Client: What is the target, and where does the binder sit on it?

Consultant: It is a DUF2187 domain-containing protein from Paenibacillus, or possibly one domain of it. The site spans helices, strands and loops, with charged side chains beside hydrophobic ones.

Client: My binder is a nanobody, numbered sequentially along the chain rather than by an antibody scheme.

The target sequence is: MIRMFRSRDSAEAIKLVDGEMATIKRVIQFTEFPVTVNYDTEGNVVAGIIKSPNEMLVAKVGQFICKESNGKISVCDYEQLIGKYEEVTEETAS

The starting nanobody is: QVQLVESGGGLVQVGGSLRLSCVVSGSISIFSMMGWYRQAPGKRREMVADILSSGRTFYAGSVKGRFTISRDNAKKTSYLQMNNVKPEDTGVYYCRLDQYPTYWGQGTQVTVSS

Computed backbone of the complex, before any changes:
Amino acid sequence: MIRMFRSRDSAEAIKLVDGEMATIKRVIQFTEFPVTVNYDTEGNVVAGIIKSPNEMLVAKVGQFICKESNGKISVCDYEQLIGKYEEVTEETAS
Amino acid sequence: QVQLVESGGGLVQVGGSLRLSCVVSGSISIFSMMGWYRQAPGKRREMVADILSSGRTFYAGSVKGRFTISRDNAKKTSYLQMNNVKPEDTGVYYCRLDQYPTYWGQGTQVTVSS
């Protein structure tokens, strides 16, 4: 039986609330990567976080950009974000 | 049922200081971002400052070095310390809570007089 190791709450997250300049600047500052702004077929804002020439994370308005203490970034929905860290927190909070 | 209540607005002299407070009633996420926006007459609402629960901050260039945002997670409160205020800082200041969903306060007036 593999024991799951507890991870401390060492992640930060910001919500992509819109495509406004202040929001995009925060994403750049938070991730420390270049960000492109595009639109999907329905006209919704989509941010492209360029981690390298061959790796881009895509965030839609309403999604969260998560940054772990080791600098790893990811994009997820609120339920995924809470589920990931609630599971770890519940095991530690008892 | 999340509500945001701003306080601390009012009249302040150029070069003076003012502290705004925003109290959240209801549930607050550990991933929430609290912030302050402002709107002057005839202008768009603009970002002033934001702060994560971790304490990481973001500032508009026009206020950096003069304004300081902080938060007390236990009191579910954010503060905006406004120092060396200028006439262009006049406007309605809105508290914002970015979580799921995004919430706004009703605003508090700040007027900088010469």
């Amino acid at each position: 039986m593999i024991r799951m190791f507890r991870s401390r709450d060492s992640a930060e997250a910001i919500k992509l609330v819109d495509g406004e300049m202040a929001t995009i600047k925060r994403v750049i500052q938070f991730t420390e990567f270049p960000v492109t702004v595009n639109y999907d077929t329905e006209g919704n804002v989509v941010a492209g976080i360029i981690k390298s020439p061959n790796e881009m994370l895509v965030a839609k308005v309403g999604q969260f950009i998560c940054k772990e203490s080791n600098g790893k970034i990811s994009v997820c929905d609120y339920e995924q974000l809470i589920g990931k860290y609630e599971e770890v927190t519940e095991e530690t909070a008892s | 049922q999340v509500q945001l209540v701003e306080s601390g607005g009012g009249l302040v002299q150029v070069g003076g200081s003012l502290r705004l407070s925003c109290v959240v009633s209801g549930s607050i996420s550990i991933f929430s971002m609290m912030g302050w926006y402002r709107q002057a007459p005839g202008k768009r609402r603009e970002m002033v400052a934001d702060i994560l629960s971790s304490g990481r901050t973001f500032y508009a260039g026009s206020v950096k070095g003069r304004f300081t945002i902080s938060r007390d997670n236990a009191k579910k409160t954010s503060y905006l310390q406004m120092n060396n205020v200028k006439p262009e800082d006049t406007g309605v200041y809105y508290c914002r809570l970015d979580q799921y969903p995004t919430y706004w306060g009703q605003g508090t007036q700040v007027t900088v007089s010469s």

Consultant: Every structure and change in binding here is computed, not measured. Each trial is compared with the incumbent, the best design so far.

Client: The first edit is P101I, in CDR3, where the proline only grazes the target's K15. Is that an improvement or a regression?

Consultant: A predicted improvement, so it becomes the incumbent. Isoleucine also just brushes K15, but the binder's Y100 gains a backbone hydrogen bond to that lysine. Removing proline's rigid ring may let the loop settle against the target's strand. The gain comes despite the binder's R44 losing its salt bridge to the target's E20, and R96 its packing on the target's V17.

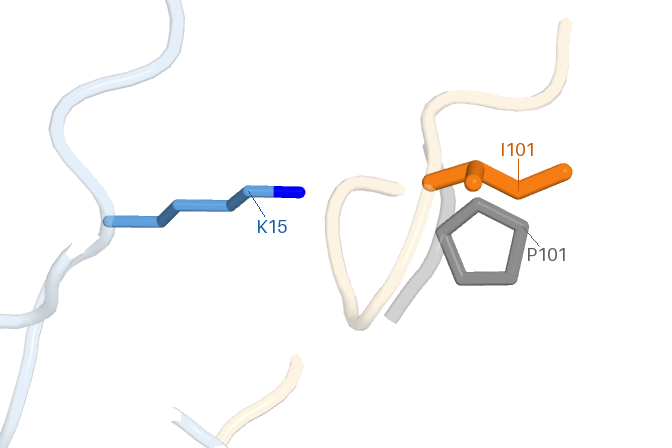
P101I is shown beside the target's K15, with the old side chain gray, the new one orange and target residues blue. Only one of the repeated predictions is pictured each time, with dashes for its possible hydrogen bonds; a bond that most other predictions lack is treated as absent in the text.

Client: Next door, T102 has only slight contact with the target's V17. Would T102D lose grip?

Consultant: Yes, its predicted grip loosens greatly. The aspartate forms a salt bridge with the target's K15, but the binder's D98 stops packing on V17. Perhaps the new pairing pulls CDR3 out of place; an added salt bridge need not be a net gain.

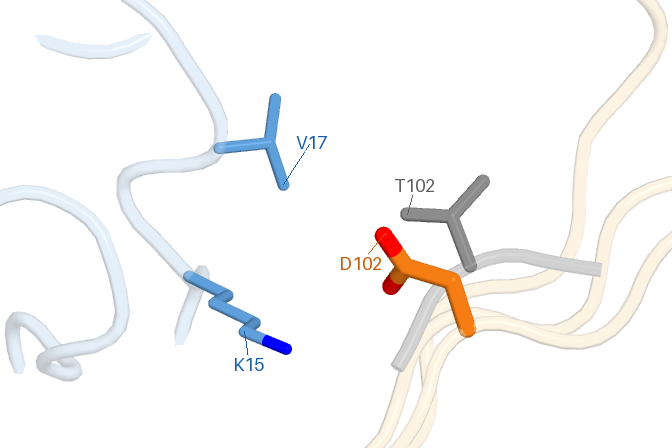
T102D is shown with the target's K15 and V17.

Client: In CDR2, R56 forms a salt bridge with the target's E12 and packs on E12 and F30, but sits near the target's like-charged K67. Would I regret ordering R56Q?

Consultant: Probably, as predicted binding gets worse. Glutamine merely skims the target's E12, Q29 and F30. The binder's D50 gains packing on the target's R26, and T57 a backbone hydrogen bond to Q29, but these do not compensate. Arginine's salt bridge and packing seem to outweigh any repulsion from K67.

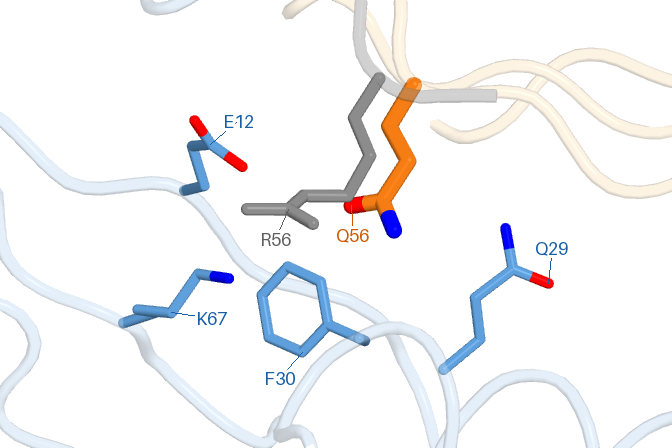
R56Q is shown with the target's E12, Q29, F30 and K67.

Client: S53, also in CDR2, has no consistent contact with the target. Is S53V harmful or helpful?

Consultant: Neither, by the predictions, so serine stays. Valine finds no lasting contact either, which probably explains the tie. The salt bridge from the binder's R44 to the target's E20 returns, with no evident benefit.

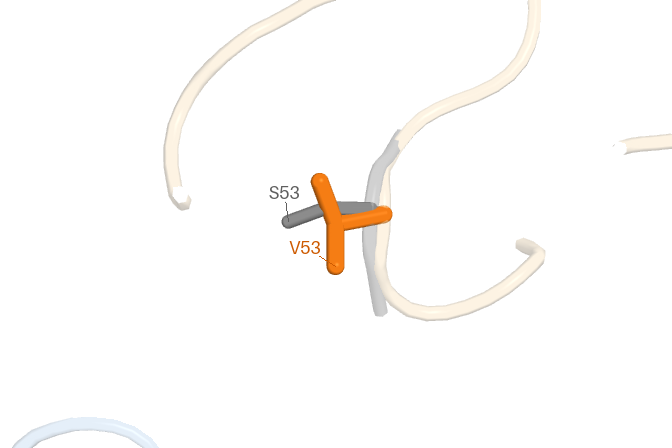
S53V is shown, with no target residue near enough to draw.

Client: Q99 in CDR3 makes a backbone hydrogen bond to the target's K15. Does Q99L advance on the incumbent or fall behind?

Consultant: It falls far behind in predicted binding, so glutamine stays. Leucine keeps the same backbone bond, and the contacts do not explain the drop.

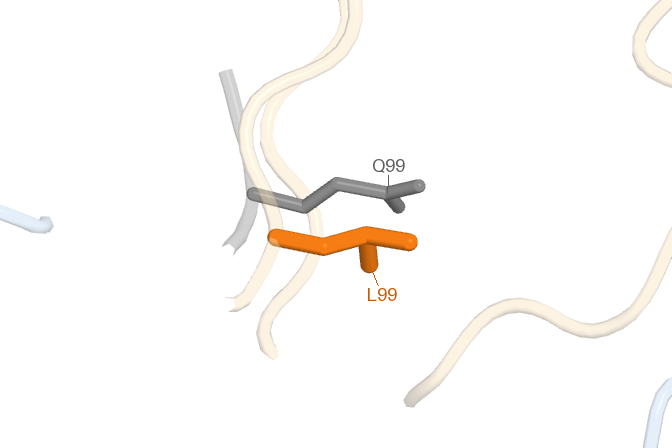
Q99L is shown, with no target residue within drawing range.

Client: M33 in CDR1 packs against the target's R26. Would M33F loosen the hold?

Consultant: Yes, the predicted hold is far weaker. The variant cannot be placed reliably on the target, so there are no new contacts to trust. Methionine can bend around a neighboring arginine, whereas a rigid ring may not fit.

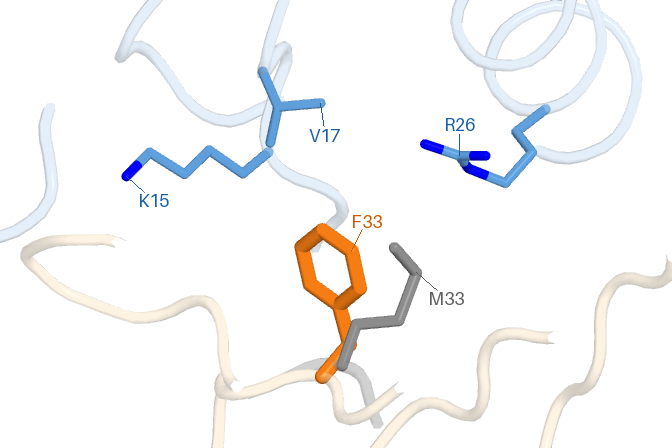
M33F is shown with the target's K15, V17 and R26.

Client: Also in CDR1, I30 rests against the target's R8. Is I30R an order I'd regret?

Consultant: No, it improves predicted binding and joins P101I in the incumbent. The arginine hydrogen-bonds to the backbone of the target's R8, D9 and A11. Its long side chain ends in several hydrogen-bond donors, which probably suit backbone oxygens that isoleucine cannot engage.

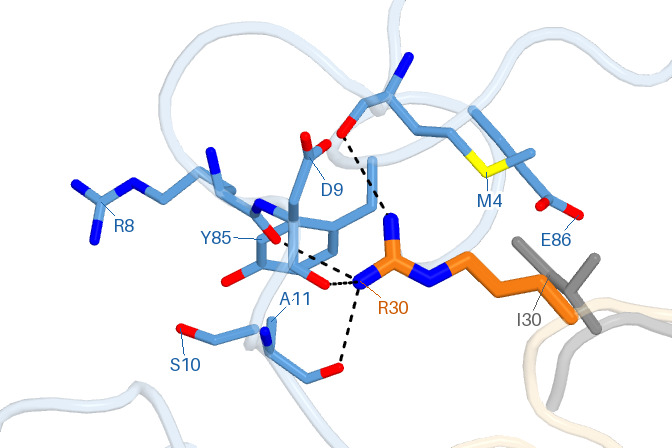
I30R is shown with the target's M4, R8, D9, S10, A11, Y85 and E86.

Client: Now S54Y+Y100D. In CDR2, S54 packs on and hydrogen-bonds to the target's E12. In CDR3, Y100 packs on the target's Y78 and makes that backbone bond to K15. Does the pair help or harm?

Consultant: It appears very harmful to predicted binding, and both edits are dropped. Y54 packs on E12 without the hydrogen bond, while D100 keeps both of tyrosine's contacts. Some packing appears elsewhere, but the binder's R30, F31 and M33 lose contacts with the target's D9, E12 and R26, respectively. Bulk at 54 might shift the interface, though neither edit can be blamed alone.

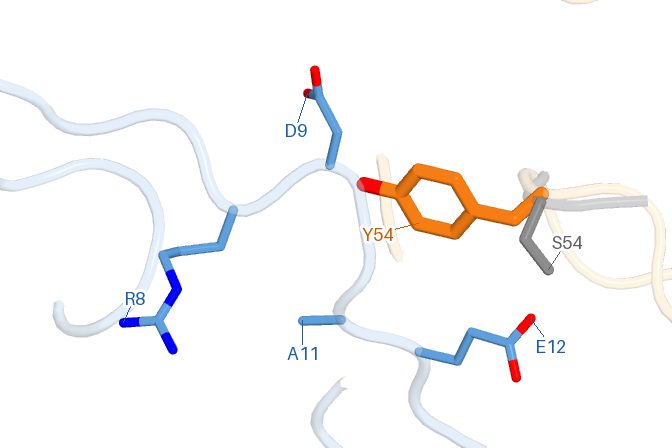
S54Y is shown with the target's R8, D9, A11 and E12.

Client: D98 in CDR3 packs on the target's V17. Is D98W a step forward or back?

Consultant: A large step back in the predictions, with no dependable bound arrangement. Tryptophan may be too big here, or aspartate's charge may matter; this trial cannot separate the two.

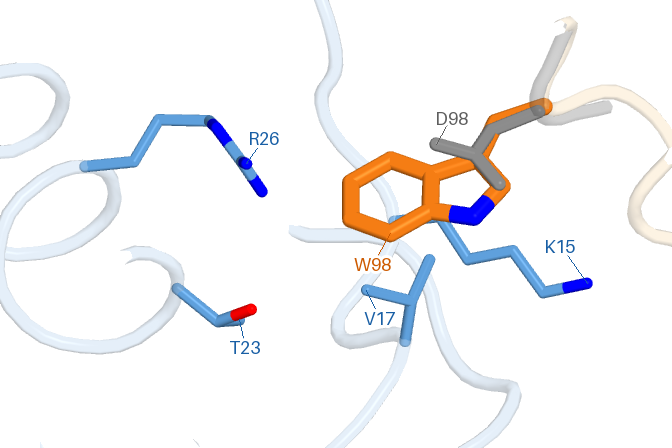
D98W is laid onto the incumbent's pose, with the target's K15, V17, T23 and R26.

Client: Consider R30K+S54A. The binder's R30 bonds to the backbone of the target's R8, D9 and A11, and S54 bonds to and packs on the target's E12. Would the variant lose grip?

Consultant: Yes, its grip is expected to loosen, so the incumbent stands. Lysine loses those backbone bonds and only grazes the target's Y85, suggesting that positive charge alone cannot reproduce arginine's bonding. Alanine packs on E12 but has no hydroxyl to bond with it. Either loss, or both, could be responsible.

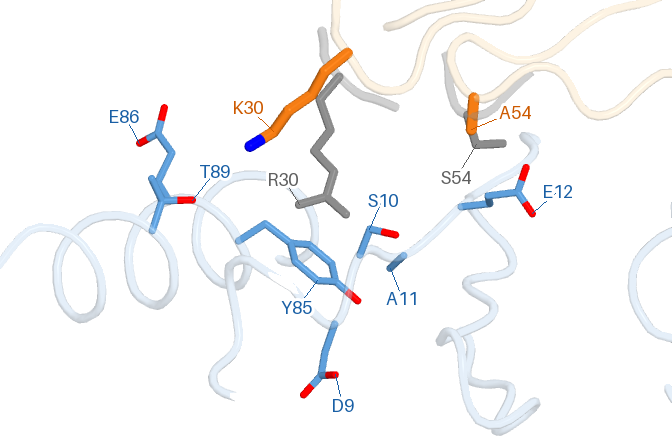
R30K+S54A is shown with the target's D9, S10, A11, E12, Y85, E86 and T89.

Client: Back to R56, with its salt bridge to the target's E12 and packing on the target's F30. Would I be sorry to order R56H?

Consultant: Probably, since predicted binding gets far worse. Histidine makes only glancing contact with the target's E12, Q29 and F30. Being shorter and mostly uncharged, it seems unable to do either of arginine's jobs.

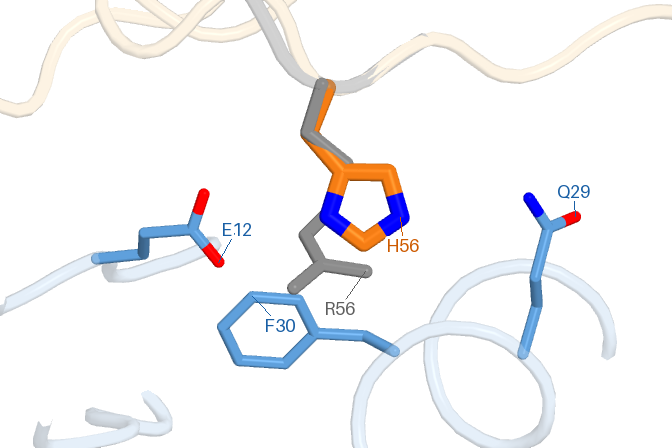
R56H is shown with the target's E12, Q29 and F30.

Client: What about S29N+Y100R? S29 in CDR1 brushes the target's Y78 and I82, while Y100 packs on Y78 and has its backbone bond to the target's K15. Harmful or helpful?

Consultant: Helpful, according to the predictions, and both edits enter the incumbent. N29 remains a light contact, R100 keeps the bond and the packing, and the binder's L52 gains packing on the target's E12. Arginine can lie against an aromatic ring, which may suit Y78. Still, the contacts change little, and neither edit can be credited separately.

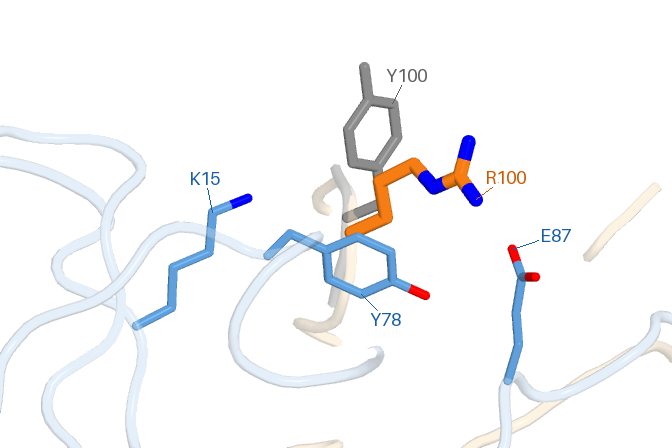
Y100R is shown with the target's K15, Y78 and E87.

Client: R56 still pairs with the target's E12 and packs on the target's F30. Is R56L an improvement or a regression?

Consultant: A predicted regression. Leucine packs on F30 but cannot form the salt bridge. The binder's L52 also loses its packing on E12, and F58 its packing on F30. Glutamine, histidine and leucine all give up the charge pairing, which suggests that it matters.

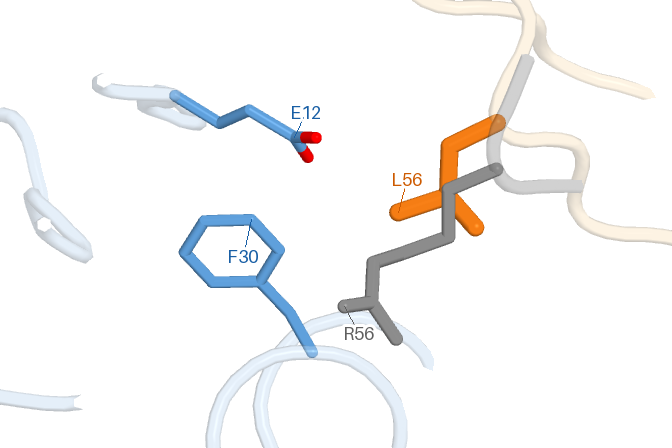
R56L is shown with the target's E12 and F30.

Client: R100 lies against the target's Y78 and bonds through its backbone to the target's K15. Would R100I weaken the hold?

Consultant: Yes, the predicted hold weakens sharply, and no trustworthy pose emerges. Isoleucine branches close to the backbone, so it may disturb the loop or cover Y78 poorly, but that is conjecture.

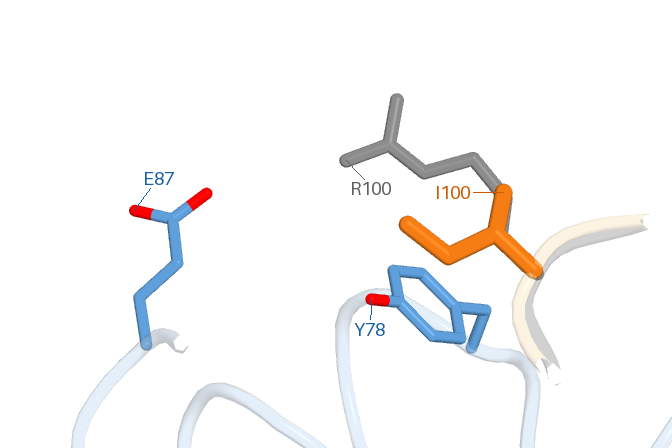
R100I is laid onto the incumbent's pose, with the target's Y78 and E87.

Client: Returning to D98, which packs on the target's V17, would I regret D98V?

Consultant: Probably; predicted binding is far worse. Valine packs on the target's K15 instead, and the binder's R96 ends up near the target's like-charged R26. The binder's F31 gains packing on the target's A11, but R30, M47 and T57 lose contacts with the target's A11, A22 and Q29, respectively. Since both small and large hydrophobic replacements fare badly, aspartate may be offsetting nearby positive charges.

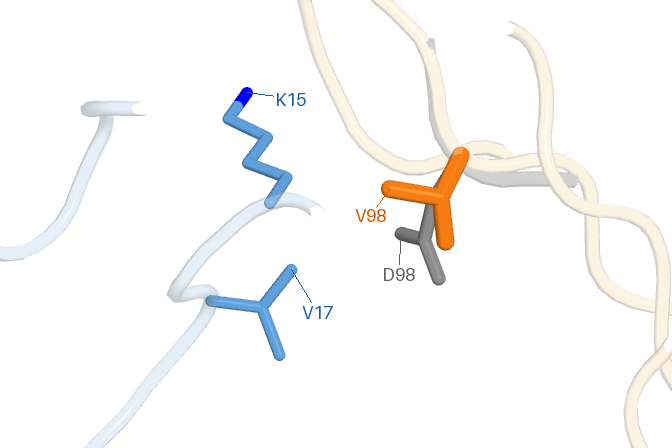
D98V is shown with the target's K15 and V17.

Client: S27 in CDR1 makes no sustained contact with the target. Does S27N hurt or help?

Consultant: Apparently neither: predicted binding is about the same, and serine stays. Asparagine also has no steady partner, so this position seems to contribute little.

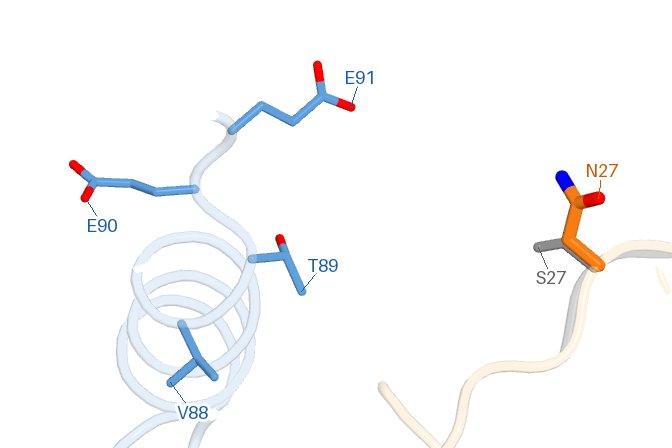
S27N is shown with the target's V88, T89, E90 and E91.

Client: Which design comes out best overall?

Consultant: The one carrying S29N+I30R+Y100R+P101I. It is predicted to bind far better than the start, with a confidently modelled interface.

Its sequence is: QVQLVESGGGLVQVGGSLRLSCVVSGSINRFSMMGWYRQAPGKRREMVADILSSGRTFYAGSVKGRFTISRDNAKKTSYLQMNNVKPEDTGVYYCRLDQRITYWGQGTQVTVSS

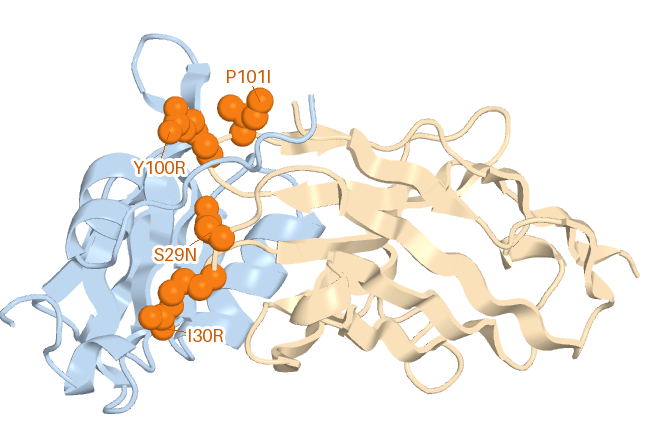
The final complex is shown with the target pale blue, the binder pale orange and side chains that differ from the start as orange spheres.

Client: So what does this target want from a binder?

Consultant: In CDR1, the predictions favor arginine at 30, bonding to the target's backbone at D9 and A11, and flexible methionine at 33 against the target's R26. In CDR2, they favor arginine at 56, pairing with the target's E12 and packing on its F30. Serine at 54 also bonds to E12, though it is never changed alone. In CDR3, they favor aspartate at 98, glutamine at 99 and isoleucine at 101, with the backbone at 99 and 100 bonded to the target's K15. Arginine at 100 covers the target's Y78, but its support comes jointly with asparagine at 29.

Other contacts go untested. The binder's F31, M47, L52 and F58 supply hydrophobic packing, Y37 and D50 engage the target's R26, and R44 pairs with the target's E20. Positions 27 and 53 seem indifferent to the edits tried.

The predictions argue against phenylalanine at 33, hydrophobic replacements at 98, 99 and 100, aspartate at 102, and giving up arginine's salt bridge at 56.